The target is a DUF4907 domain-containing protein from Flavobacterium, possibly a single domain of it.

Target sequence: MKNQFIVVLIIVCLIGCRKEPQFSTATFQTRNGWGYTIAINKKVVIKQSIIPTVVGNQSFVTKKEALKTAAVVLRKLKRFGNPTLTKNEIDSLQITYQHE

Starting nanobody, numbered sequentially along the chain: QVQLQESGGGLVQAGGSLRLSCAASGNLSGLLMMGWYRQAPGKEREFVAGIFTVGVTLYADSVKGRFTISRDNAKNTVYLQMNSLKPEDTAVYYCAVVLLDESRGGQYIQYWGQGTQVTVSS

A model of the two together, with the target as the first chain:
């Protein structure tokens, strides 16, 4: 019994002592479309309800476009610590939006 | 407005250590993370380390295991402990913060400090 408890404690400690953050993305429905979230260790740190850089506070038309954009943001966060998207980056994703 | 004040740079021999500090002041509403970037002569500015408000840290591969970022939440101050310094770590080190601008449905904006020189002699 004591040896099984010690082994379980060691395994829990090794899991809990990992230093690498765990990132995830998800989508959520907005009034007019879709947004995305990015979470670190199960805690949401980014909640983006509209397409960045685009005039008119427009949501993503589809889940797929929201996830595609979130993937770019996540890569930027993990590699460069920078969640900011430029107009050029949005344009390169070919996101559907109205130009009004 | 956000203001960032870096300190702690200087000249150090290879293998040595330095500790950088950055005090942030002004309106920090929407703070996502604080971090450090560096720019060596003739090179582009590159990410070094960041700490999110939730306490998670990120490091560039070139500094993992040698540099440690930490934050004093009460003082809105971030620290970069730089150990085992190499000549290639020579650069101007910039503090940066990332804030959410809620006025336009949420765009993240980076603000920069003035920079502090770190020189590692061989």
């Amino acid at each position: 019994m004591k040896n099984q408890f010690i082994v379980v404690l060691i395994i829990v400690c090794l899991i809990g002592c990992r230093k690498e953050p765990q990132f995830s993305t998800a989508t959520f429905q907005t009034r007019n479309g879709w947004g995305y979230t990015i979470a670190i260790n199960k805690k949401v740190v980014i909640k983006q309800s509209i397409i960045p850089t685009v005039v008119g506070n427009q949501s993503f038309v589809t889940k797929k476009e929201a996830l595609k954009t979130a993937a770019v943001v996540l890569r930027k966060l993990k590699r460069f610590g920078n969640p900011t998207l430029t107009k050029n980056e949005i344009d390169s994703l070919q996101i559907t939006y109205q130009h009004e | 407005q956000v203001q960032l004040q870096e300190s702690g740079g200087g000249l150090v021999q290879a293998g040595g250590s330095l500790r950088l500090s950055c005090a942030a002041s002004g309106n920090l509403s929407g703070l996502l993370m604080m971090g450090w970037y560096r720019q060596a002569p003739g090179k582009e500015r590159e990410f070094v380390a960041g700490i999110f408000t939730v306490g998670v840290t990120l490091y560039a591969d070139s500094v993992k295991g040698r540099f440690t970022i930490s934050r004093d939440n009460a003082k809105n101050t971030v620290y970069l402990q730089m150990n085992s310094l190499k000549p290639e770590d020579t650069a101007v080190y910039y503090c940066a913060v990332v804030l959410l601008d809620e006025s336009r449905g949420g765009q993240y904006i980076q603000y920069w400090g003035q920079g502090t020189q770190v020189t590692v002699s061989s």

All structures here are computed, and effects on binding are judged from how the modelled interfaces score, not from measurements.

The first mutant carries Phe52→Val in the nanobody's CDR2, where the phenylalanine rests against target Ile40 and Leu77. Predicted binding is unchanged, and the starting design is kept. Valine still meets Ile40 and trades Leu77 for target Val45, while the binder's framework residue Tyr37 loses its hydrogen bond to the backbone of target Phe80. One hydrophobic contact apparently compensates for another, so an aromatic ring does not seem essential here.

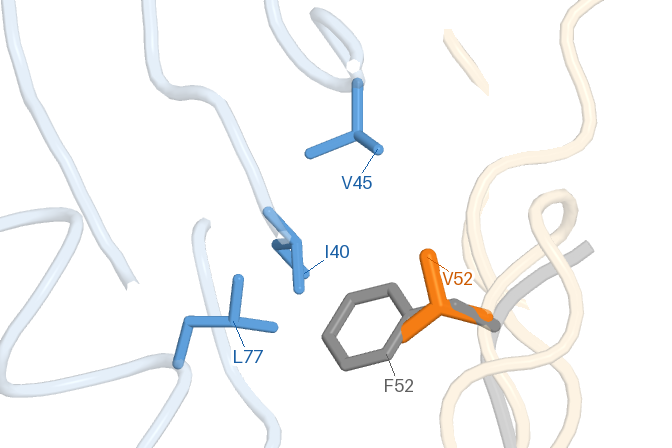
Phe52→Val is shown with target Ile40, Val45 and Leu77, with the old side chain gray, the new one orange and the target's residues blue. The close-ups each come from a single predicted structure, whose polar contacts are dashed; only those that persist from model to model count as bonds in the text.

Val54→Ile lengthens a CDR2 side chain that lies against target Lys43. This mutation is predicted to strengthen binding, and the mutant becomes the best design so far. Isoleucine keeps the Lys43 contact and also reaches target Ile40 and Val45. Its extra carbon probably covers more of this nonpolar patch while preserving valine's branched shape.

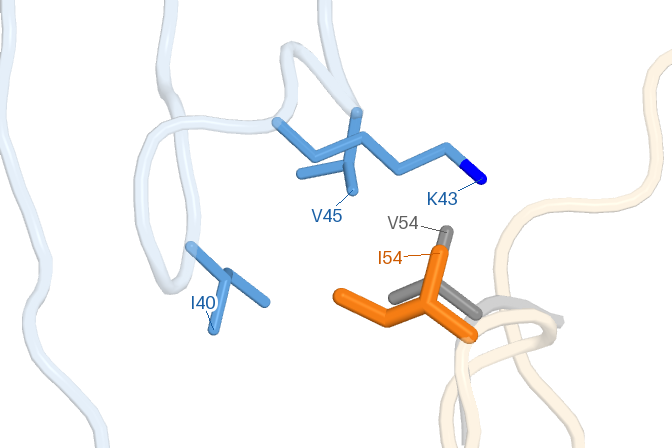
Val54→Ile is shown with target Ile40, Lys43 and Val45.

In CDR3, Ile109→Thr replaces a residue that only grazes target Thr84. The mutant is inferior by the score and is set aside. Threonine makes the same marginal contact, so the interface offers no explanation. The isoleucine may help support the binder's own loop.

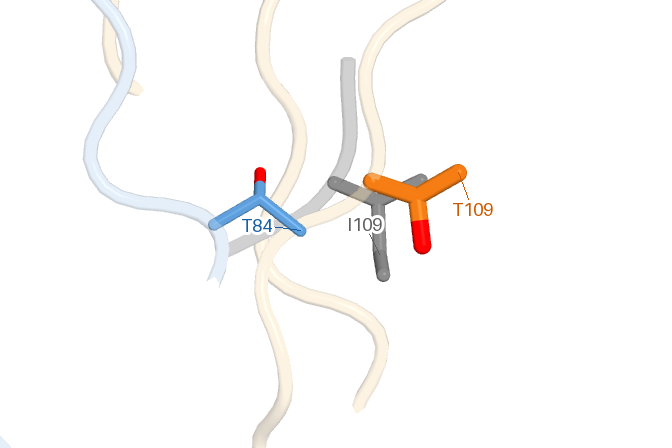
Ile109→Thr is shown with target Thr84.

Phe52→Tyr/Gly105→Phe adds a hydroxyl to the ring touching target Ile40 and Leu77, and a side chain to a CDR3 glycine that skims target Ile50 and Asn57. Predicted binding is reduced, and neither mutation is kept. Tyr52 retains both partners and Phe105 finds target Val55, but binder Tyr37 loses its hydrogen bond to the backbone of target Gly81. The cost could come from a polar group in a hydrophobic patch or from the loss of a flexible glycine.

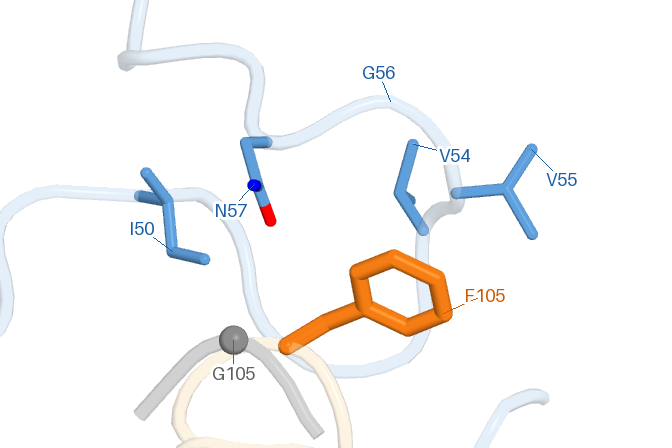
Gly105→Phe is shown with target Ile50, Val54, Val55, Gly56 and Asn57.

Leu32→Phe/Gly106→Ser alters a CDR1 leucine that contacts target Val45 and Ile46, and a CDR3 glycine whose backbone hydrogen-bonds to target Gln48. Predicted binding is weaker, so the pair is dropped. The nanobody shifts on the target, and neither new residue holds a lasting contact. Binder Tyr37 and Tyr108 also lose hydrogen bonds to target Phe80 and Thr84, respectively. The contacts gained elsewhere apparently cannot make up for these losses.

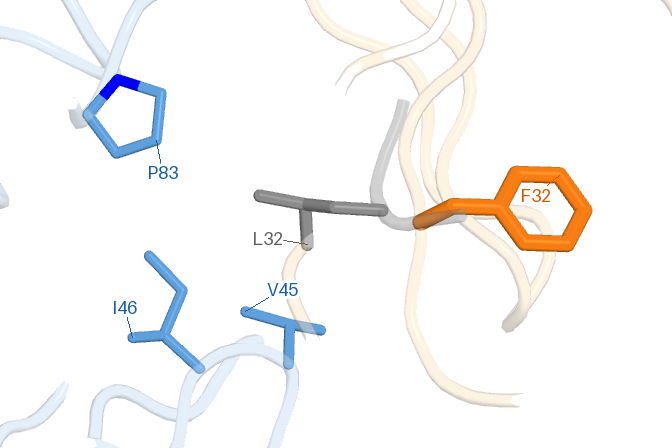
Leu32→Phe is shown with target Val45, Ile46 and Pro83.

Two CDR2 residues change in Phe52→Tyr/Val56→Gln. The phenylalanine touches target Ile40 and Leu77, and the valine touches target Pro21 and Ile40. This mutant is far inferior by the score and is discarded. Tyr52 exchanges Leu77 for target Val45, and Gln56 gives up Pro21 while hydrogen-bonding to target Asn41. Binder Ile54 leaves Ile40, and the bond from binder Tyr37 to target Gly81 disappears. A new hydrogen bond seems poor compensation for disturbing a nonpolar cluster, although the two mutations cannot be separated.

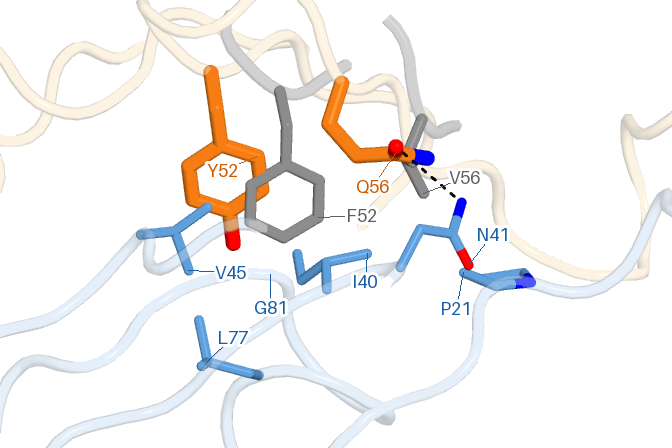
Phe52→Tyr/Val56→Gln is shown with target Pro21, Ile40, Asn41, Val45, Leu77 and Gly81.

Leu32→Phe/Tyr108→Phe enlarges the leucine beside target Val45 and Ile46 and removes a hydroxyl in CDR3. Tyr108 lies against target Ile46 and Pro83, bonds to the backbone of target Lys47, and uses its own backbone to bond to target Thr84. The pair is predicted to weaken binding and is not retained. Phe32 extends its reach to target Leu77 and Pro83, but Phe108 keeps only the nonpolar contacts. The bonds from binder Tyr37 to target Gly81 and from binder Gly106 to target Gln48 also go. The lost polar contacts plausibly outweigh the added packing.

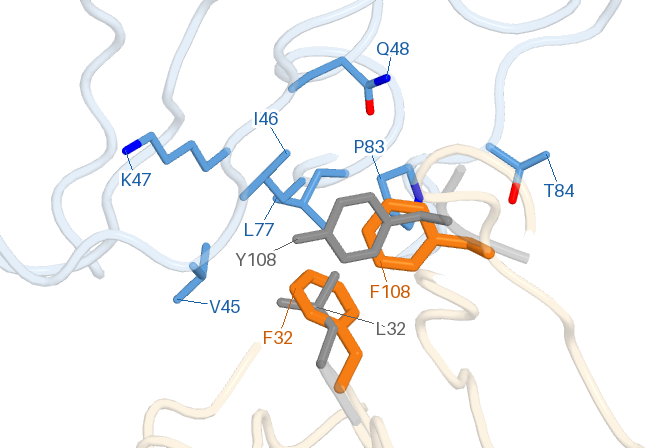
Leu32→Phe/Tyr108→Phe is shown with target Val45, Ile46, Lys47, Gln48, Leu77, Pro83 and Thr84.

In Val98→Lys/Gly105→Phe, both sites belong to CDR3, with the valine against target Pro83 and the glycine just within reach of target Ile50 and Asn57. Predicted binding is reduced, and the best design so far stands. Lys98 keeps Pro83 and bonds to the backbone of target Gly81. Phe105 lies along target Thr53, Val54 and Val55, forming a backbone hydrogen bond with Thr53. However, binder Leu32, Tyr108 and Gln110 lose interactions with target Ile46, Thr84 and Asn82, respectively, suggesting that the new contacts displace useful ones.

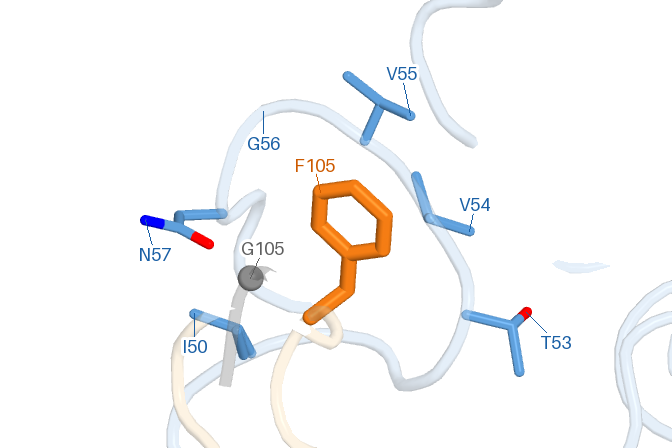
Gly105→Phe is shown with target Ile50, Thr53, Val54, Val55, Gly56 and Asn57, with the old binder laid onto the new pose.

Phe52→Pro/Gly106→Lys replaces the ring that meets target Ile40 and Leu77 and the glycine that bonds to target Gln48. The result is inferior by the score and is left behind. Lys106 preserves the Gln48 bond, adds one to the backbone of target Lys47 and touches target Ile50, whereas Pro52 hardly reaches Ile40. Proline is the likelier liability: unlike valine, it finds no substitute for the lost packing, and it constrains the backbone.

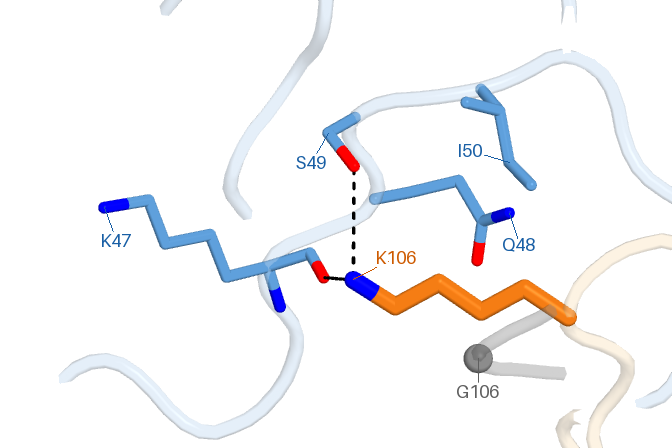
Gly106→Lys is shown with target Lys47, Gln48, Ser49 and Ile50.

Val56→Lys is a single mutation at the CDR2 site touching target Pro21 and Ile40. Predicted binding is much weaker, and valine stays. The lysine stretches across target Ile40, Lys43 and Val45, while binder Ile54 loses Ile40 and binder Met33 loses target Gly81. As with glutamine, a long side chain seems to unsettle its neighbors. A positive charge near Lys43 may add to the penalty.

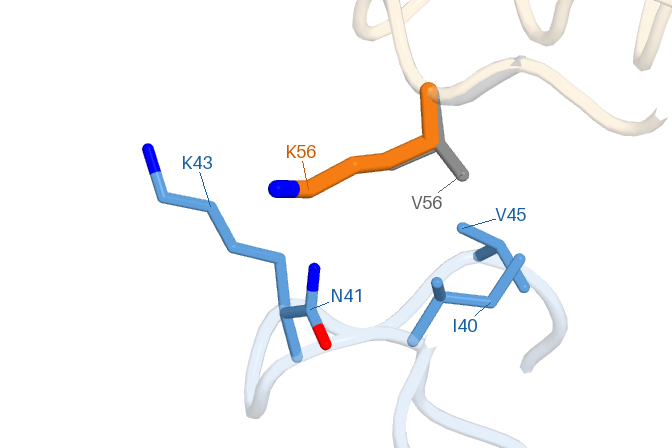
Val56→Lys is shown with target Ile40, Asn41, Lys43 and Val45, with the old binder laid onto the new pose.

Ile54→Met/Tyr108→Asn changes the isoleucine covering target Ile40, Lys43 and Val45, together with the tyrosine that engages target Ile46, Lys47, Pro83 and Thr84. Predicted binding is essentially unchanged, so the best design so far is retained. Met54 lets go of Ile40, and Asn108 touches only Thr84. The nanobody settles into a different position, with binder Phe52 reaching Val45 and binder Val56 reaching Lys43 and Val45. This repacking may offset the losses, and it suggests that position 108 need not be aromatic.

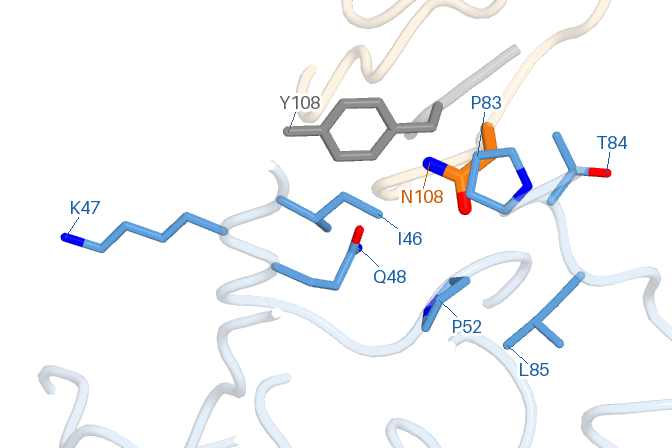
Tyr108→Asn is shown with target Ile46, Lys47, Gln48, Pro52, Pro83, Thr84 and Leu85.

Gly106→Asp/Tyr108→Arg puts opposite charges into CDR3. The glycine bonds to target Gln48 through its backbone, and the tyrosine sits against target Ile46 and Pro83 with bonds to target Lys47 and Thr84. Predicted binding is improved, and both mutations join Ile54 in the best design so far. Asp106 contacts target Ile50. Arg108 hydrogen-bonds to target Tyr36, Gln48 and the backbone of Pro83, while lying along Pro83 and Thr84. Binder Phe52 and Val56 gain target Val45 as binder Leu32 withdraws from it. Arginine's long stem and several hydrogen-bond donors appear well suited to this partly polar site, though this mutant cannot divide the credit between the two mutations.

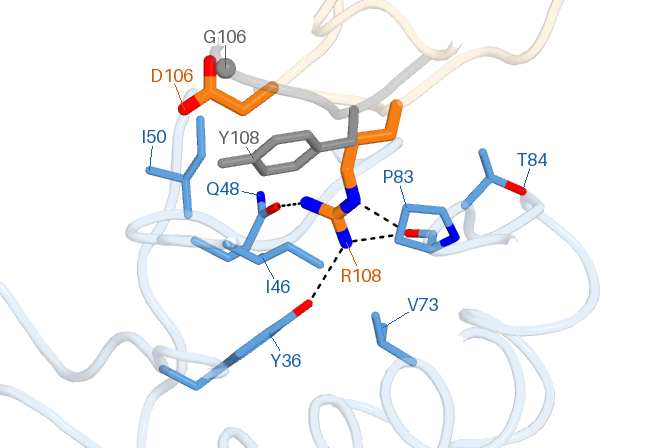
Gly106→Asp/Tyr108→Arg is shown with target Tyr36, Ile46, Gln48, Ile50, Val73, Pro83 and Thr84.

Arg108→Phe leaves Asp106 in place and replaces only the side chain that bonds to target Tyr36, Gln48 and Pro83. The mutation is predicted to weaken binding, and arginine is kept. Phenylalanine rests on target Ile46 and Pro83 and makes a backbone bond to target Thr84, but its ring cannot supply arginine's hydrogen bonds. Binder Val56 also loses target Lys43 and Val45. The comparison supports a contribution from arginine itself.

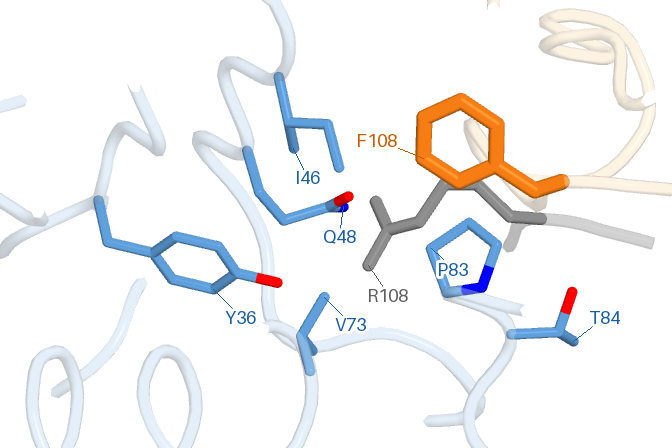
Arg108→Phe is shown with target Tyr36, Ile46, Gln48, Val73, Pro83 and Thr84.

Leu32→Pro/Ile54→Thr changes a leucine that now only brushes target Val45, Ile46 and Pro83, and an isoleucine that rests on Val45. Predicted binding is greatly reduced, and the mutant is abandoned. Pro32 has no persistent partner, and Thr54 makes only slight contact with target Lys43, Val44 and Val45. The nanobody moves, breaking the bonds from binder Tyr37, Gly105 and Arg108 to target Phe80, Gln48 and Tyr36, respectively. Either a reshaped CDR1 or a smaller, more polar residue at 54 could be responsible.

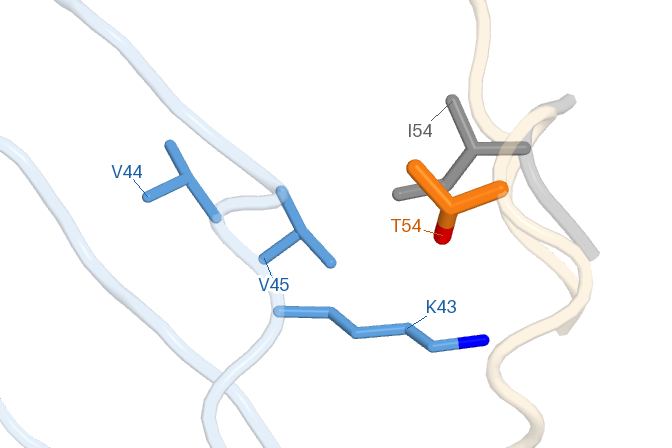
Ile54→Thr is shown with target Lys43, Val44 and Val45.

Leu100→Arg/Glu102→Leu involves two CDR3 residues that make no sustained contact with the target. The mutant is superior by the score and becomes the best design so far, with both mutations carried forward. Arg100 only grazes target Lys47, and Leu102 stays clear of the interface. These contacts do not explain the gain, which might arise from a change in the loop's preferred shape.

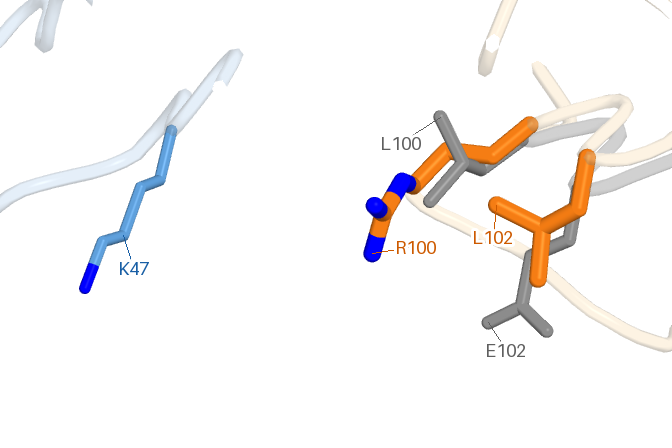
Leu100→Arg/Glu102→Leu is shown with target Lys47.

Gly105→Pro/Arg108→Tyr affects two partners of target Gln48. The glycine bonds to it through the backbone, and the arginine bonds to it as well as to target Tyr36 and Pro83. Predicted binding is far weaker, and both mutations are rejected. Pro105 comes away from the target, Tyr108 makes only nonpolar contacts with target Ile46 and Pro83, and the nanobody shifts, losing the bond from its Tyr37 to target Gly81. Proline has no backbone NH and restricts the loop, which may compound the loss of arginine's bonds.

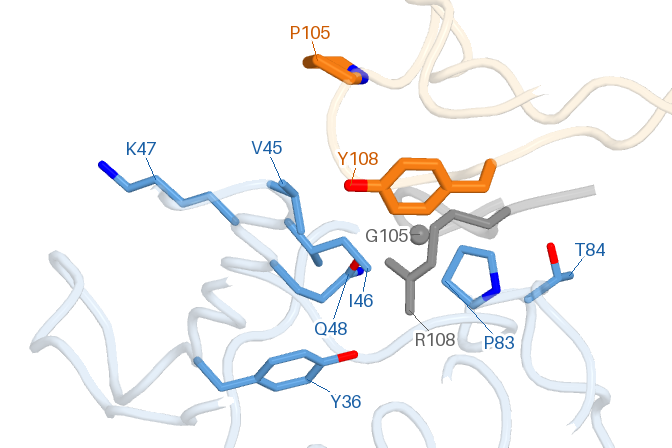
Gly105→Pro/Arg108→Tyr is shown with target Tyr36, Val45, Ile46, Lys47, Gln48, Pro83 and Thr84.

Arg108→Leu substitutes an aliphatic side chain for the one linking target Tyr36, Gln48, Pro83 and Thr84. This mutant is inferior by the score, so arginine remains. Leucine settles against target Ile46 and Pro83, much as phenylalanine does, and forms no hydrogen bonds to the target. Binder Phe52 and Val56 both lose target Val45. Hydrophobic packing alone again seems unable to replace arginine's polar contacts.

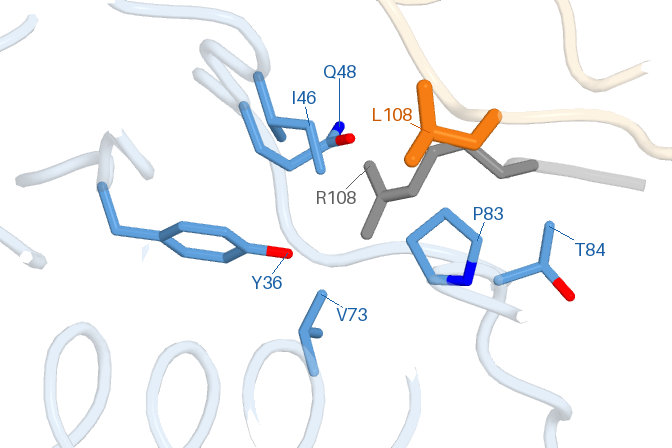
Arg108→Leu is shown with target Tyr36, Ile46, Gln48, Val73, Pro83 and Thr84.

Leu58→Gln/Arg108→Gly changes a CDR2 leucine nestled among target Pro21, Phe23, Ile40 and Leu77, and removes the side chain bonded to target Tyr36, Gln48 and Pro83. The pair is predicted to weaken binding severely and is not adopted. The nanobody shifts, leaving Gln58 against target Phe80 and Gly108 with only a backbone bond to target Thr84. Binder Tyr37 and Phe47 both lose target Gly81. A hydrophobic anchor and a polar one probably fail together, with their separate costs unknown.

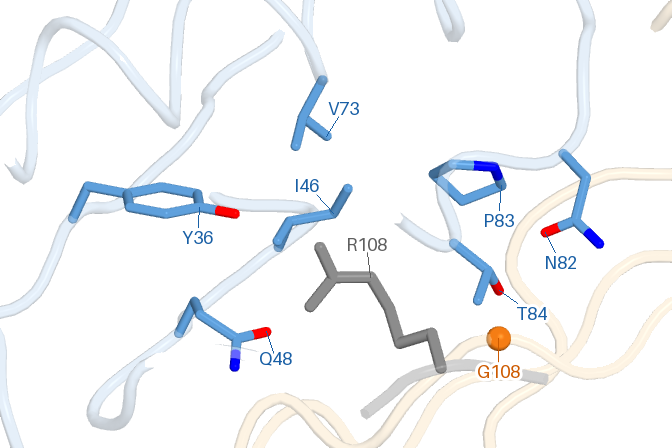
Arg108→Gly is shown with target Tyr36, Ile46, Gln48, Val73, Asn82, Pro83 and Thr84.

Val56→Met lengthens the CDR2 side chain that now touches target Ile40, Lys43 and Val45, while keeping it nonpolar. Predicted binding is sharply reduced, and valine is retained. Methionine holds Ile40 and reaches target Asn41, but gives up Lys43 and Val45. Since glutamine, lysine and methionine all appear in much poorer mutants, polarity alone cannot be the explanation. The site seems to need a short, branched side chain.

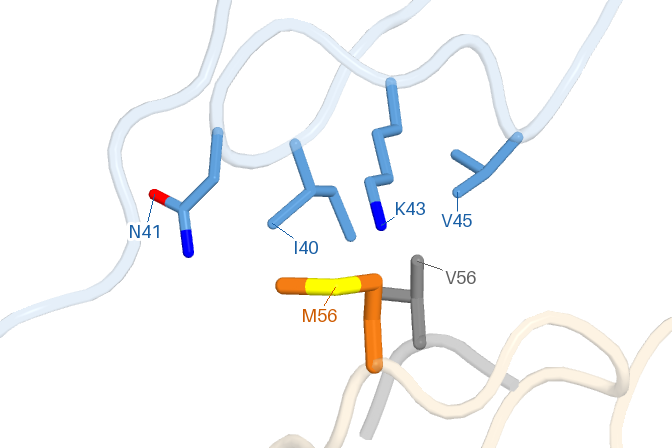
Val56→Met is shown with target Ile40, Asn41, Lys43 and Val45.

The best design overall carries Val54→Ile/Leu100→Arg/Glu102→Leu/Gly106→Asp/Tyr108→Arg. Its interface is modelled with confidence, and its predicted binding is much stronger than that of the starting nanobody.

Final sequence: QVQLQESGGGLVQAGGSLRLSCAASGNLSGLLMMGWYRQAPGKEREFVAGIFTIGVTLYADSVKGRFTISRDNAKNTVYLQMNSLKPEDTAVYYCAVVLRDLSRGDQRIQYWGQGTQVTVSS

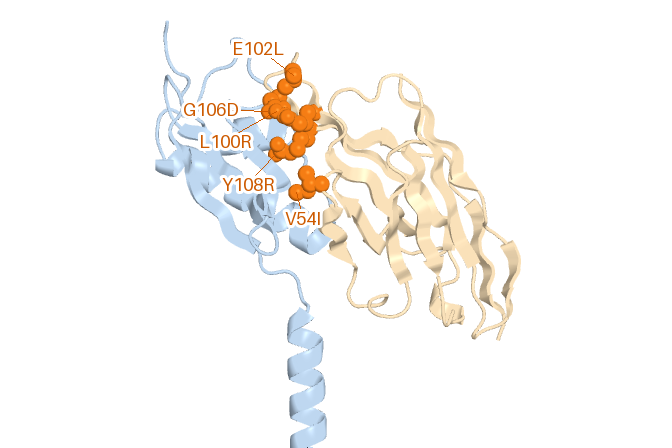
The whole final complex is shown with the target pale blue, the binder pale orange and the side chains that differ from the start as orange spheres.

The predictions favor a binder whose CDR2 residues 52, 54, 56 and 58 cover the hydrophobic surface formed by target Pro21, Phe23, Ile40, Val45 and Leu77. Position 52 accepts phenylalanine or valine, isoleucine outperforms valine at 54, and leucine at 58 makes broad contact. Position 56 appears especially selective and is best left as valine. Nearby, the binder's framework Tyr37 bonds to the backbone of target Phe80 and Gly81, Phe47 lies against the same pair, and Met33 and Val98 rest on target Pro83.

In CDR3, the predictions favor hydrogen bonding. Arginine at 108 joins target Tyr36, Gln48 and the Pro83 backbone, the backbones of binder Gly105 and Asp106 also engage Gln48, and binder Gln110 bonds to target Asn82. Binder Arg100 and Leu102 are favored as a pair, and isoleucine is preferred to threonine at 109, for reasons the contacts leave open.

The clearest things to avoid are long side chains at binder position 56 and purely hydrophobic replacements for Arg108. On the weaker evidence of double mutants, the predictions also disfavor phenylalanine or proline at 32 and 105, tyrosine or proline at 52, and polar residues at 54 and 58. A new contact is of doubtful value when it disturbs the CDR2 packing or the hydrogen bonds already in place.